Substitutions in a minibinder against ribosomal protein uL18

The target is large ribosomal subunit protein uL18, with this sequence: MKKKIARIKRATKTRKKIRTLNISKLLIHRTSKHIYAQIISPDCSYVLASASTLEKKIMSILKNSGNKKAAEIIGKKIAERALNKNITKIAFDRSGFKYHGRVKALAEAARKFGLNF

The starting design is a 63-residue minibinder: QELSLTEELLEDFREMLEQTESRKIKRLIYETFLNMLEDLAEDPEEFIEAAYEMYKIYEELLQ

A model of the two together, with the target as the first chain:
């Protein structure tokens, strides 16, 4: 409970800053079992791309959807989908999660495969 | 306790909405999760039941 409250507070602060940017946003969320990524339009009106470990094709190649390997695959996939829509520059919204572990793995894979942030 | 994939989706959906203050972003999350639910559900009855639960969660947290 205390960790969730602290995470919500950090997410709120980060989202206030990102709200002032007029660029697409990469929103991530992780749970013990799954990882979710969305790219949202600058005005927050549309989802431009999404990827998650709940996708059947991604689940079929993973033994564990909640580890760093899964995060790397999601990072690659969201970057590929974004590039297919000519989106390269984004503001990274880690939703209050600390930048390490699965969050870091996703972000670094997304950068490796073409996203600029 | 092991949850079905649709139950896992619903639990994660609630958590993501609880962390989101923007009504615009909540709607985008809802739309994305409905699409995932449609792909994930094994039959139409499972989809309808889970979609109703998802709608209740959305309405509860849309504030």
């Amino acid at each position: 409970m205390k960790k969730k409250i602290a995470r919500i507070k950090r997410a709120t602060k980060t989202r206030k800053k990102i709200r002032t940017l007029n660029i697409s946003k990469l929103l991530i969320h992780r749970t013990s079992k799954h990882i979710y990524a969305q790219i949202i339009s600058p005005d927050c009106s549309y989802v431009l791309a999404s990827a998650s470990t709940l996708e059947k094709k991604i689940m079929s190649i993973l033994k564990n959807s909640g580890n760093k390997k899964a995060a790397e695959i999601i990072g690659k996939k969201i970057a590929e989908r974004a590039l297919n829509k000519n989106i390269t520059k984004i503001a990274f919204d880690r939703s209050g999660f600390k930048y390490h572990g699965r969050v870091k793995a996703l972000a670094e894979a997304a950068r490796k495969f073409g996203l600029n942030f | 306790q092991e949850l079905s994939l649709t139950e896992e989706l619903l639990e994660d959906f609630r958590e993501m909405l609880e962390q989101t203050e923007s009504r615009k972003i909540k709607r985008l999350i809802y739309e994305t999760f409905l699409n995932m639910l449609e792909d994930l559900a094994e039959d139409p009855e499972e989809f309808i039941e889970a979609a109703y639960e998802m709608y209740k969660i959305y309405e509860e947290l849309l504030q």

Every structure here is a prediction, and every binding outcome is computed from those structures rather than measured.

The first mutant carries I29L, in the binder's second helix, and predicted affinity is about the same as for the starting design. Ile29 only grazes the target's Gln38, whereas leucine rests against the target's His29. Moving the side chain's branch point seems to trade one modest contact for another. The starting design remains the current lead.

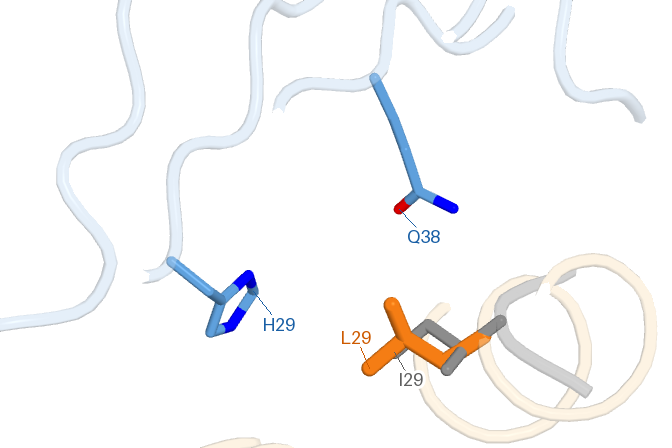
I29L near target His29 and Gln38, with the old side chain in gray, the new one in orange and target residues in blue. Each close-up shows one of several predicted models, with close polar atoms joined by dashes; the text follows the consensus of the predictions, so the two can differ.

D12P, in the first helix, is predicted to weaken binding sharply. Asp12 lies against the target's Thr31 and Tyr36 and hydrogen-bonds to both, while the proline mutant cannot be placed reliably on the target. Proline offers their hydroxyl groups no side-chain partner and lacks the backbone NH a helix needs, so both lost bonds and helix distortion could contribute.

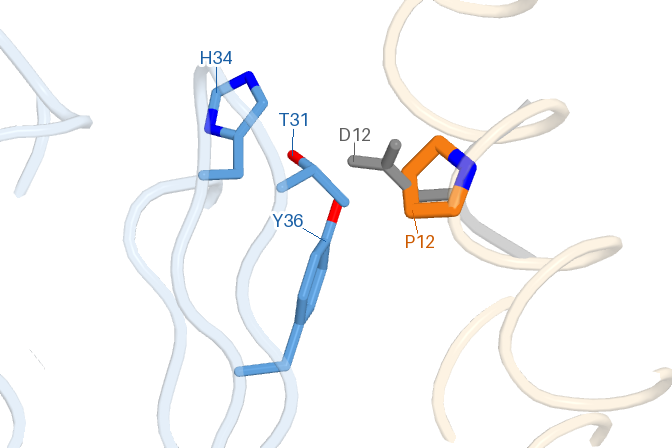
D12P laid onto the earlier design's pose, with target Thr31, His34 and Tyr36.

With F33Y, predicted affinity is far lower. The binder's Phe33 sits against the target's Tyr36, and the tyrosine version yields no trustworthy binding pose. The only addition is a hydroxyl group, so there may be no room at the ring's tip, or no partner to compensate for burying a polar group.

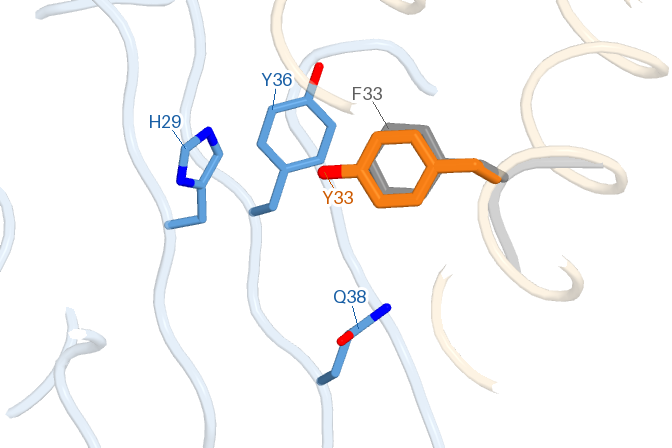
F33Y with target His29, Tyr36 and Gln38.

K24R is expected neither to help nor to hurt. Lys24, early in the second helix, touches the target's Cys44. Arginine keeps that contact and adds a hydrogen bond to the backbone of target Asp43. A bond in this loop may be too exposed to water to be worth much, and the lead keeps its lysine.

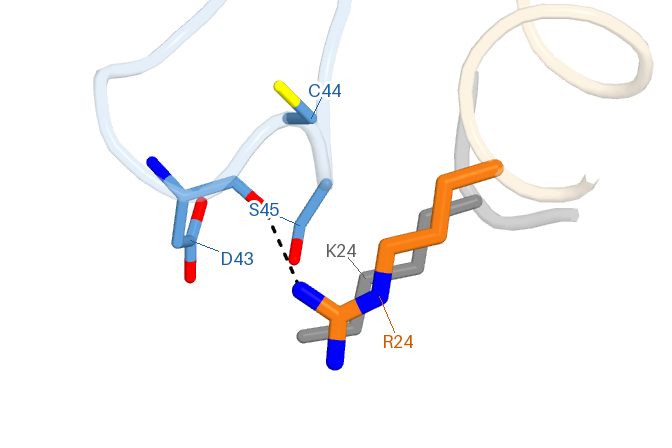
K24R beside target Asp43, Cys44 and Ser45.

The pair L9F and E15W underperforms in silico by a wide margin. In the binder's first helix, Leu9 makes a hydrophobic contact with target Leu54, and Glu15 just brushes target Thr31. With both aromatic rings installed, the model finds no convincing complex. Either could crowd the interface, and this mutant cannot separate their effects.

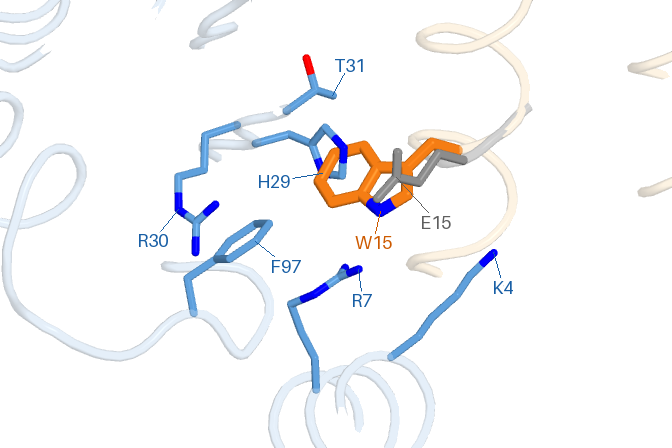
E15W overlaid on the earlier design's pose, with target residues including Arg30, Thr31 and Phe97.

Combining L9Y with T32F is predicted to weaken binding. The mutant has no dependable pose, so only the original contacts offer clues. Tyrosine replaces the leucine that meets target Leu54, while phenylalanine removes the hydroxyl through which binder Thr32 hydrogen-bonds to target Gln38. Extra bulk at either site, or the missing bond, could be responsible.

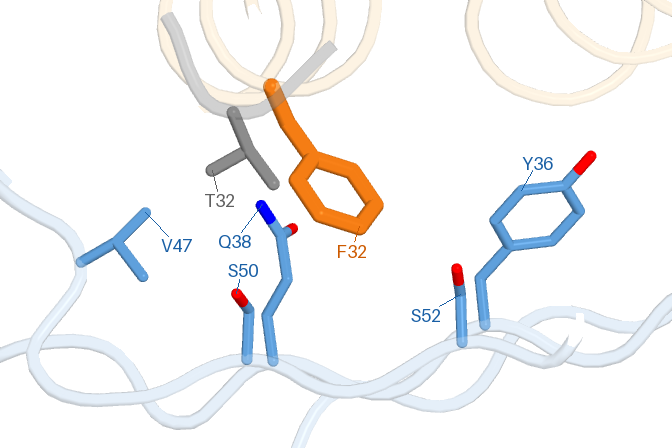
T32F among target Tyr36, Gln38, Val47, Ser50 and Ser52.

A mutant with D12I and E21T is predicted to bind far worse. Its placement on the target is uncertain. Glu21 lies in a binder loop and has no consistent target contact, so suspicion falls on losing the hydrogen bonds from Asp12 to target Thr31 and Tyr36, which isoleucine cannot make. That agrees with D12P, though an effect of the loop substitution cannot be excluded.

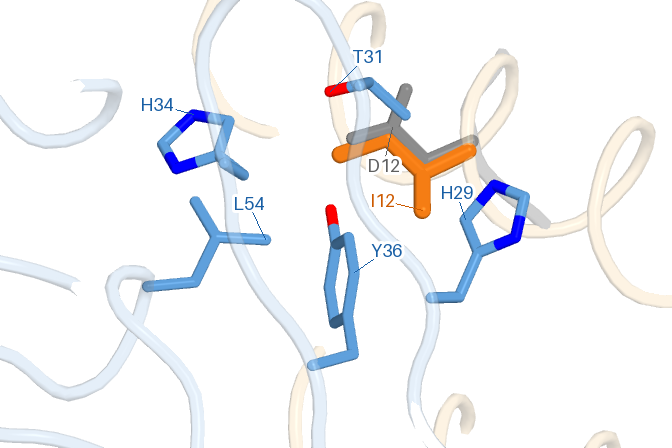
D12I superimposed on the earlier design's pose, with target residues including Thr31, His34 and Tyr36.

L5Y together with K24R leaves predicted affinity essentially unchanged. The binder's Leu5 touches target Met59, and the larger tyrosine reaches target Leu54 as well. Arg24 again bonds to the Asp43 backbone, and binder Gln19 picks up contacts with target Arg7 and Ile8. Since K24R alone was neutral, position 5 appears to tolerate a ring without profiting from it. Neither substitution is kept.

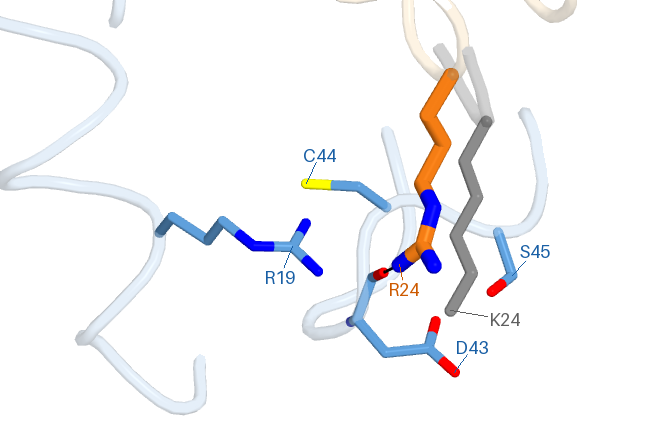
K24R with target Arg19, Asp43, Cys44 and Ser45.

E8W is expected to hurt binding badly. Glu8, in the first helix, forms a salt bridge with the target's Lys33 and a hydrogen bond with His34, and the tryptophan mutant has no credible binding mode. A carboxylate suits this basic loop, and a large neutral ring probably gives up that attraction while being hard to accommodate.

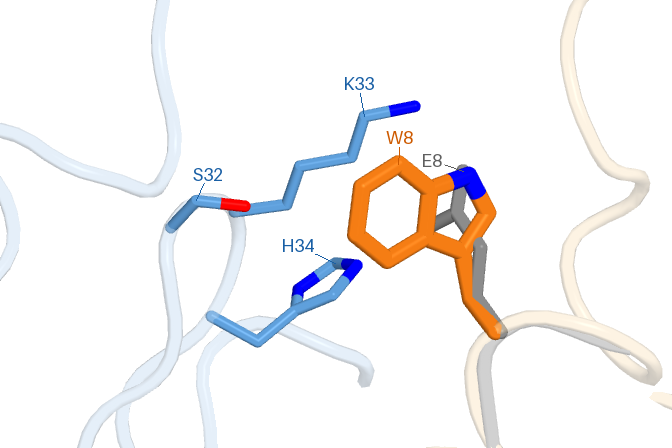
E8W placed on the earlier design's pose, beside target Ser32, Lys33 and His34.

Predicted affinity is lower with L9Q. Glutamine puts a polar amide where the binder's leucine met target Leu54, and the model no longer settles on a reliable complex. This substitution isolates position 9 and suggests that it needs a nonpolar side chain. The earlier aromatic replacements hint that size matters too, but both came with a second change.

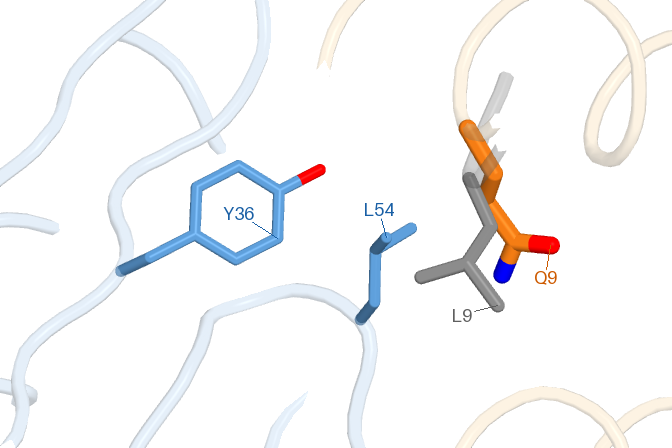
L9Q with target Tyr36 and Leu54.

I25V is predicted to bind about as well as the current lead. The binder's Ile25 rests against target Cys44, while valine, one carbon shorter, only skims target Leu27 and Ile40. The Cys44 contact from this position therefore looks dispensable, but nothing is gained and isoleucine stays.

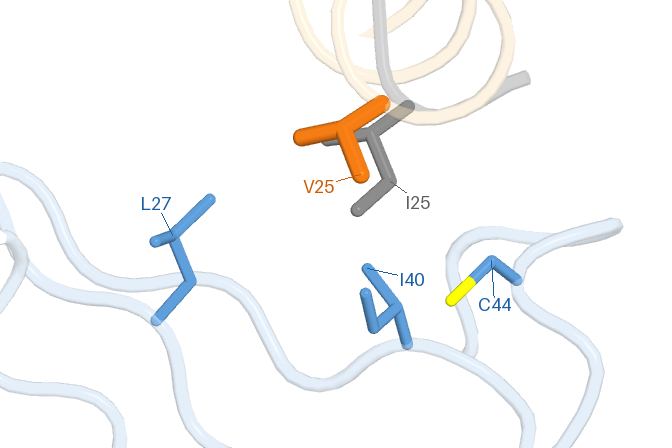
I25V near target Leu27, Ile40 and Cys44.

M16I, in the first helix, strongly outperforms the current lead in silico. Met16 lies against the target's His29 and Tyr36, and isoleucine keeps both contacts while adding Thr31. The second helix also engages differently, with binder Ile25 now meeting target Leu27 and binder Ile29 meeting target His29. A compact, branched side chain plausibly fits this patch more snugly than flexible methionine and lets both helices settle against the target's strands. This mutant becomes the current lead.

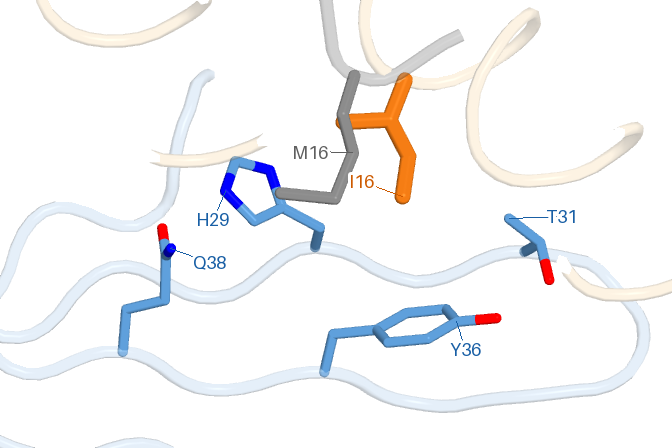
M16I with target His29, Thr31, Tyr36 and Gln38.

Adding L28E to that lead is predicted to weaken binding severely. Leu28, in the second helix, nestles among the target's Ile40, Cys44, Tyr46 and Val47, and its backbone hydrogen-bonds to target Gln38. The glutamate mutant cannot be positioned with any confidence. The likely problem is forcing a charge, which prefers water, into a largely hydrophobic patch.

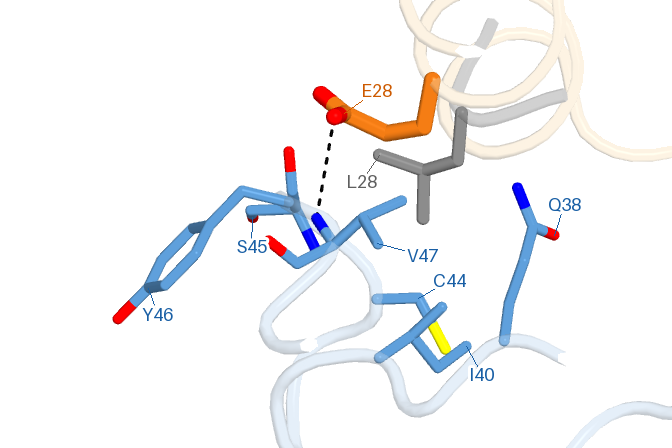
L28E with target Gln38, Ile40, Cys44, Ser45, Tyr46 and Val47.

Q19R paired with L40V underperforms the current lead in silico. Binder position 19 swaps a faint contact with target Phe97 for a faint one with Arg30, and shortening binder Leu40 to valine loosens its contact with target Leu54. Binder Glu8 gains some packing against target Lys33, evidently not enough to compensate. Bringing two arginines together could be unfavorable, as could the lost hydrophobic contact, but neither substitution is tested alone.

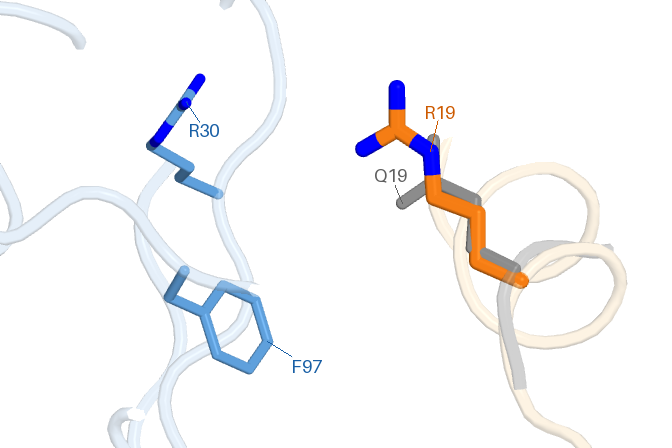
Q19R near target Arg30 and Phe97.

When L28T accompanies L40V, predicted affinity is about level with the current lead. Thr28 keeps the backbone bond to target Gln38 and still touches Ile40, Tyr46 and Val47, giving up Cys44. Binder Glu31 now leans on target Val47, while Val40 only grazes target Leu54 and Lys56. Unlike glutamate, small uncharged threonine seems acceptable at position 28, although opposing effects of the two substitutions could be cancelling. The lead is unchanged.

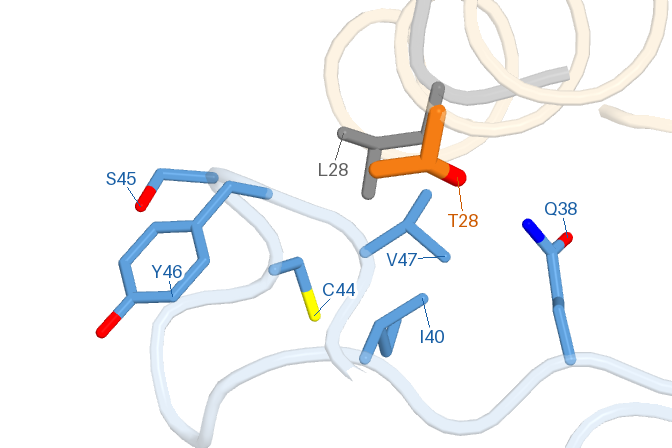
L28T with target Gln38, Ile40, Cys44, Ser45, Tyr46 and Val47.

F33V is predicted to bind worse than the current lead. Valine makes no lasting target contact, so the interaction between binder Phe33 and target Tyr36 disappears. New contacts from binder Met36 to target Leu54 and from binder Leu40 to target Lys56 do not make up the difference. Together with F33Y, this suggests that the site needs phenylalanine's reach without a polar tip.

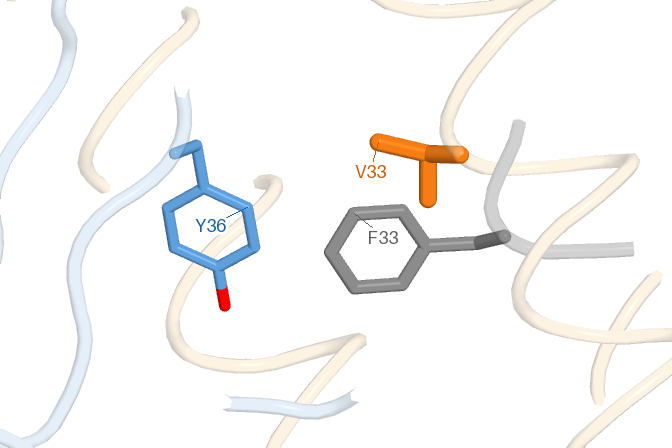
F33V beside target Tyr36.

The combination of L28T and M36I is predicted to strengthen binding. Thr28 makes the same contacts as before, again with binder Glu31 against target Val47, and binder Ile36 touches target Tyr36 as methionine did. Binder Leu5 gains a contact with target Leu54, and binder Asp39 adds a hydrogen bond to the backbone of target Lys56. Meanwhile, binder Ile25 and Leu40 lose their contacts with target Cys44 and Leu54, respectively. The pattern suggests a small reseating of the binder, but neither substitution is tested alone, so the credit belongs to the pair. Both are carried forward.

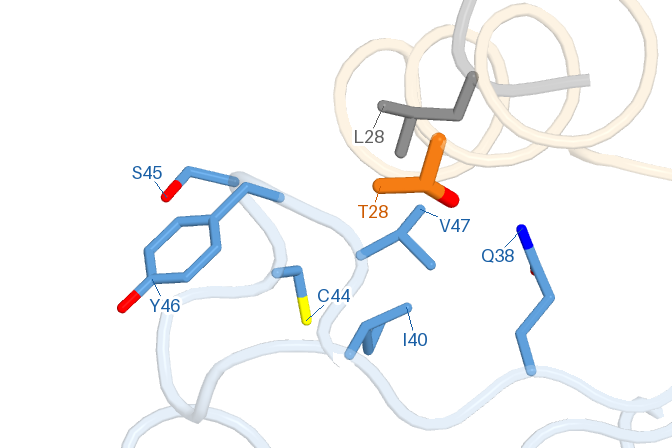
L28T beside target Gln38, Ile40 and the stretch from Cys44 to Val47.

The best design overall thus carries M16I, L28T and M36I. It has a confidently modelled interface and is predicted to bind far better than the starting design.

Its sequence is: QELSLTEELLEDFREILEQTESRKIKRTIYETFLNILEDLAEDPEEFIEAAYEMYKIYEELLQ

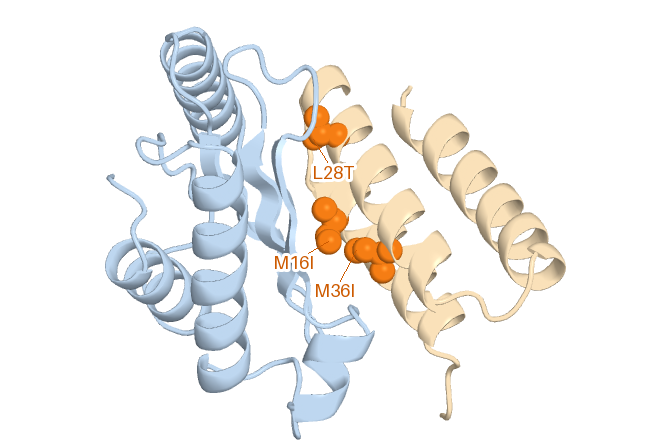
The whole final complex, with the target in pale blue, the binder in pale orange and side chains that differ from the start as orange spheres.

For this target, the predictions favor two helices that surround its Tyr36 and the neighboring strand surface with well-fitted nonpolar side chains. Isoleucine at binder position 16, against target His29, Thr31 and Tyr36, gives the clearest predicted gain from a single substitution. Phenylalanine is preferred at 33, and leucine at 9 to meet target Leu54. Position 28 accepts uncharged leucine or threonine against target Ile40, Tyr46 and Val47, with the best result coming from threonine alongside isoleucine at 36.

The predictions also favor keeping the binder's polar anchors: Glu8 for target Lys33 and His34, and Asp12 for target Thr31 and Tyr36. The final model retains hydrogen bonds from binder Thr32 to target Gln38 and from binder Asp39 to target Lys56, though their separate value is untested. Binder positions 5, 24, 25 and 29 tolerate the replacements tried, and extra contacts there bring no predicted benefit.

The changes to avoid, on these predictions, are a negative charge at 28, a polar side chain at 9, a hydroxylated ring or a much shorter residue at 33, and trading the acids at 8 and 12 for hydrophobic residues or proline. New aromatic rings at 9, 15 and 32 also deserve caution, although they were only tried in pairs.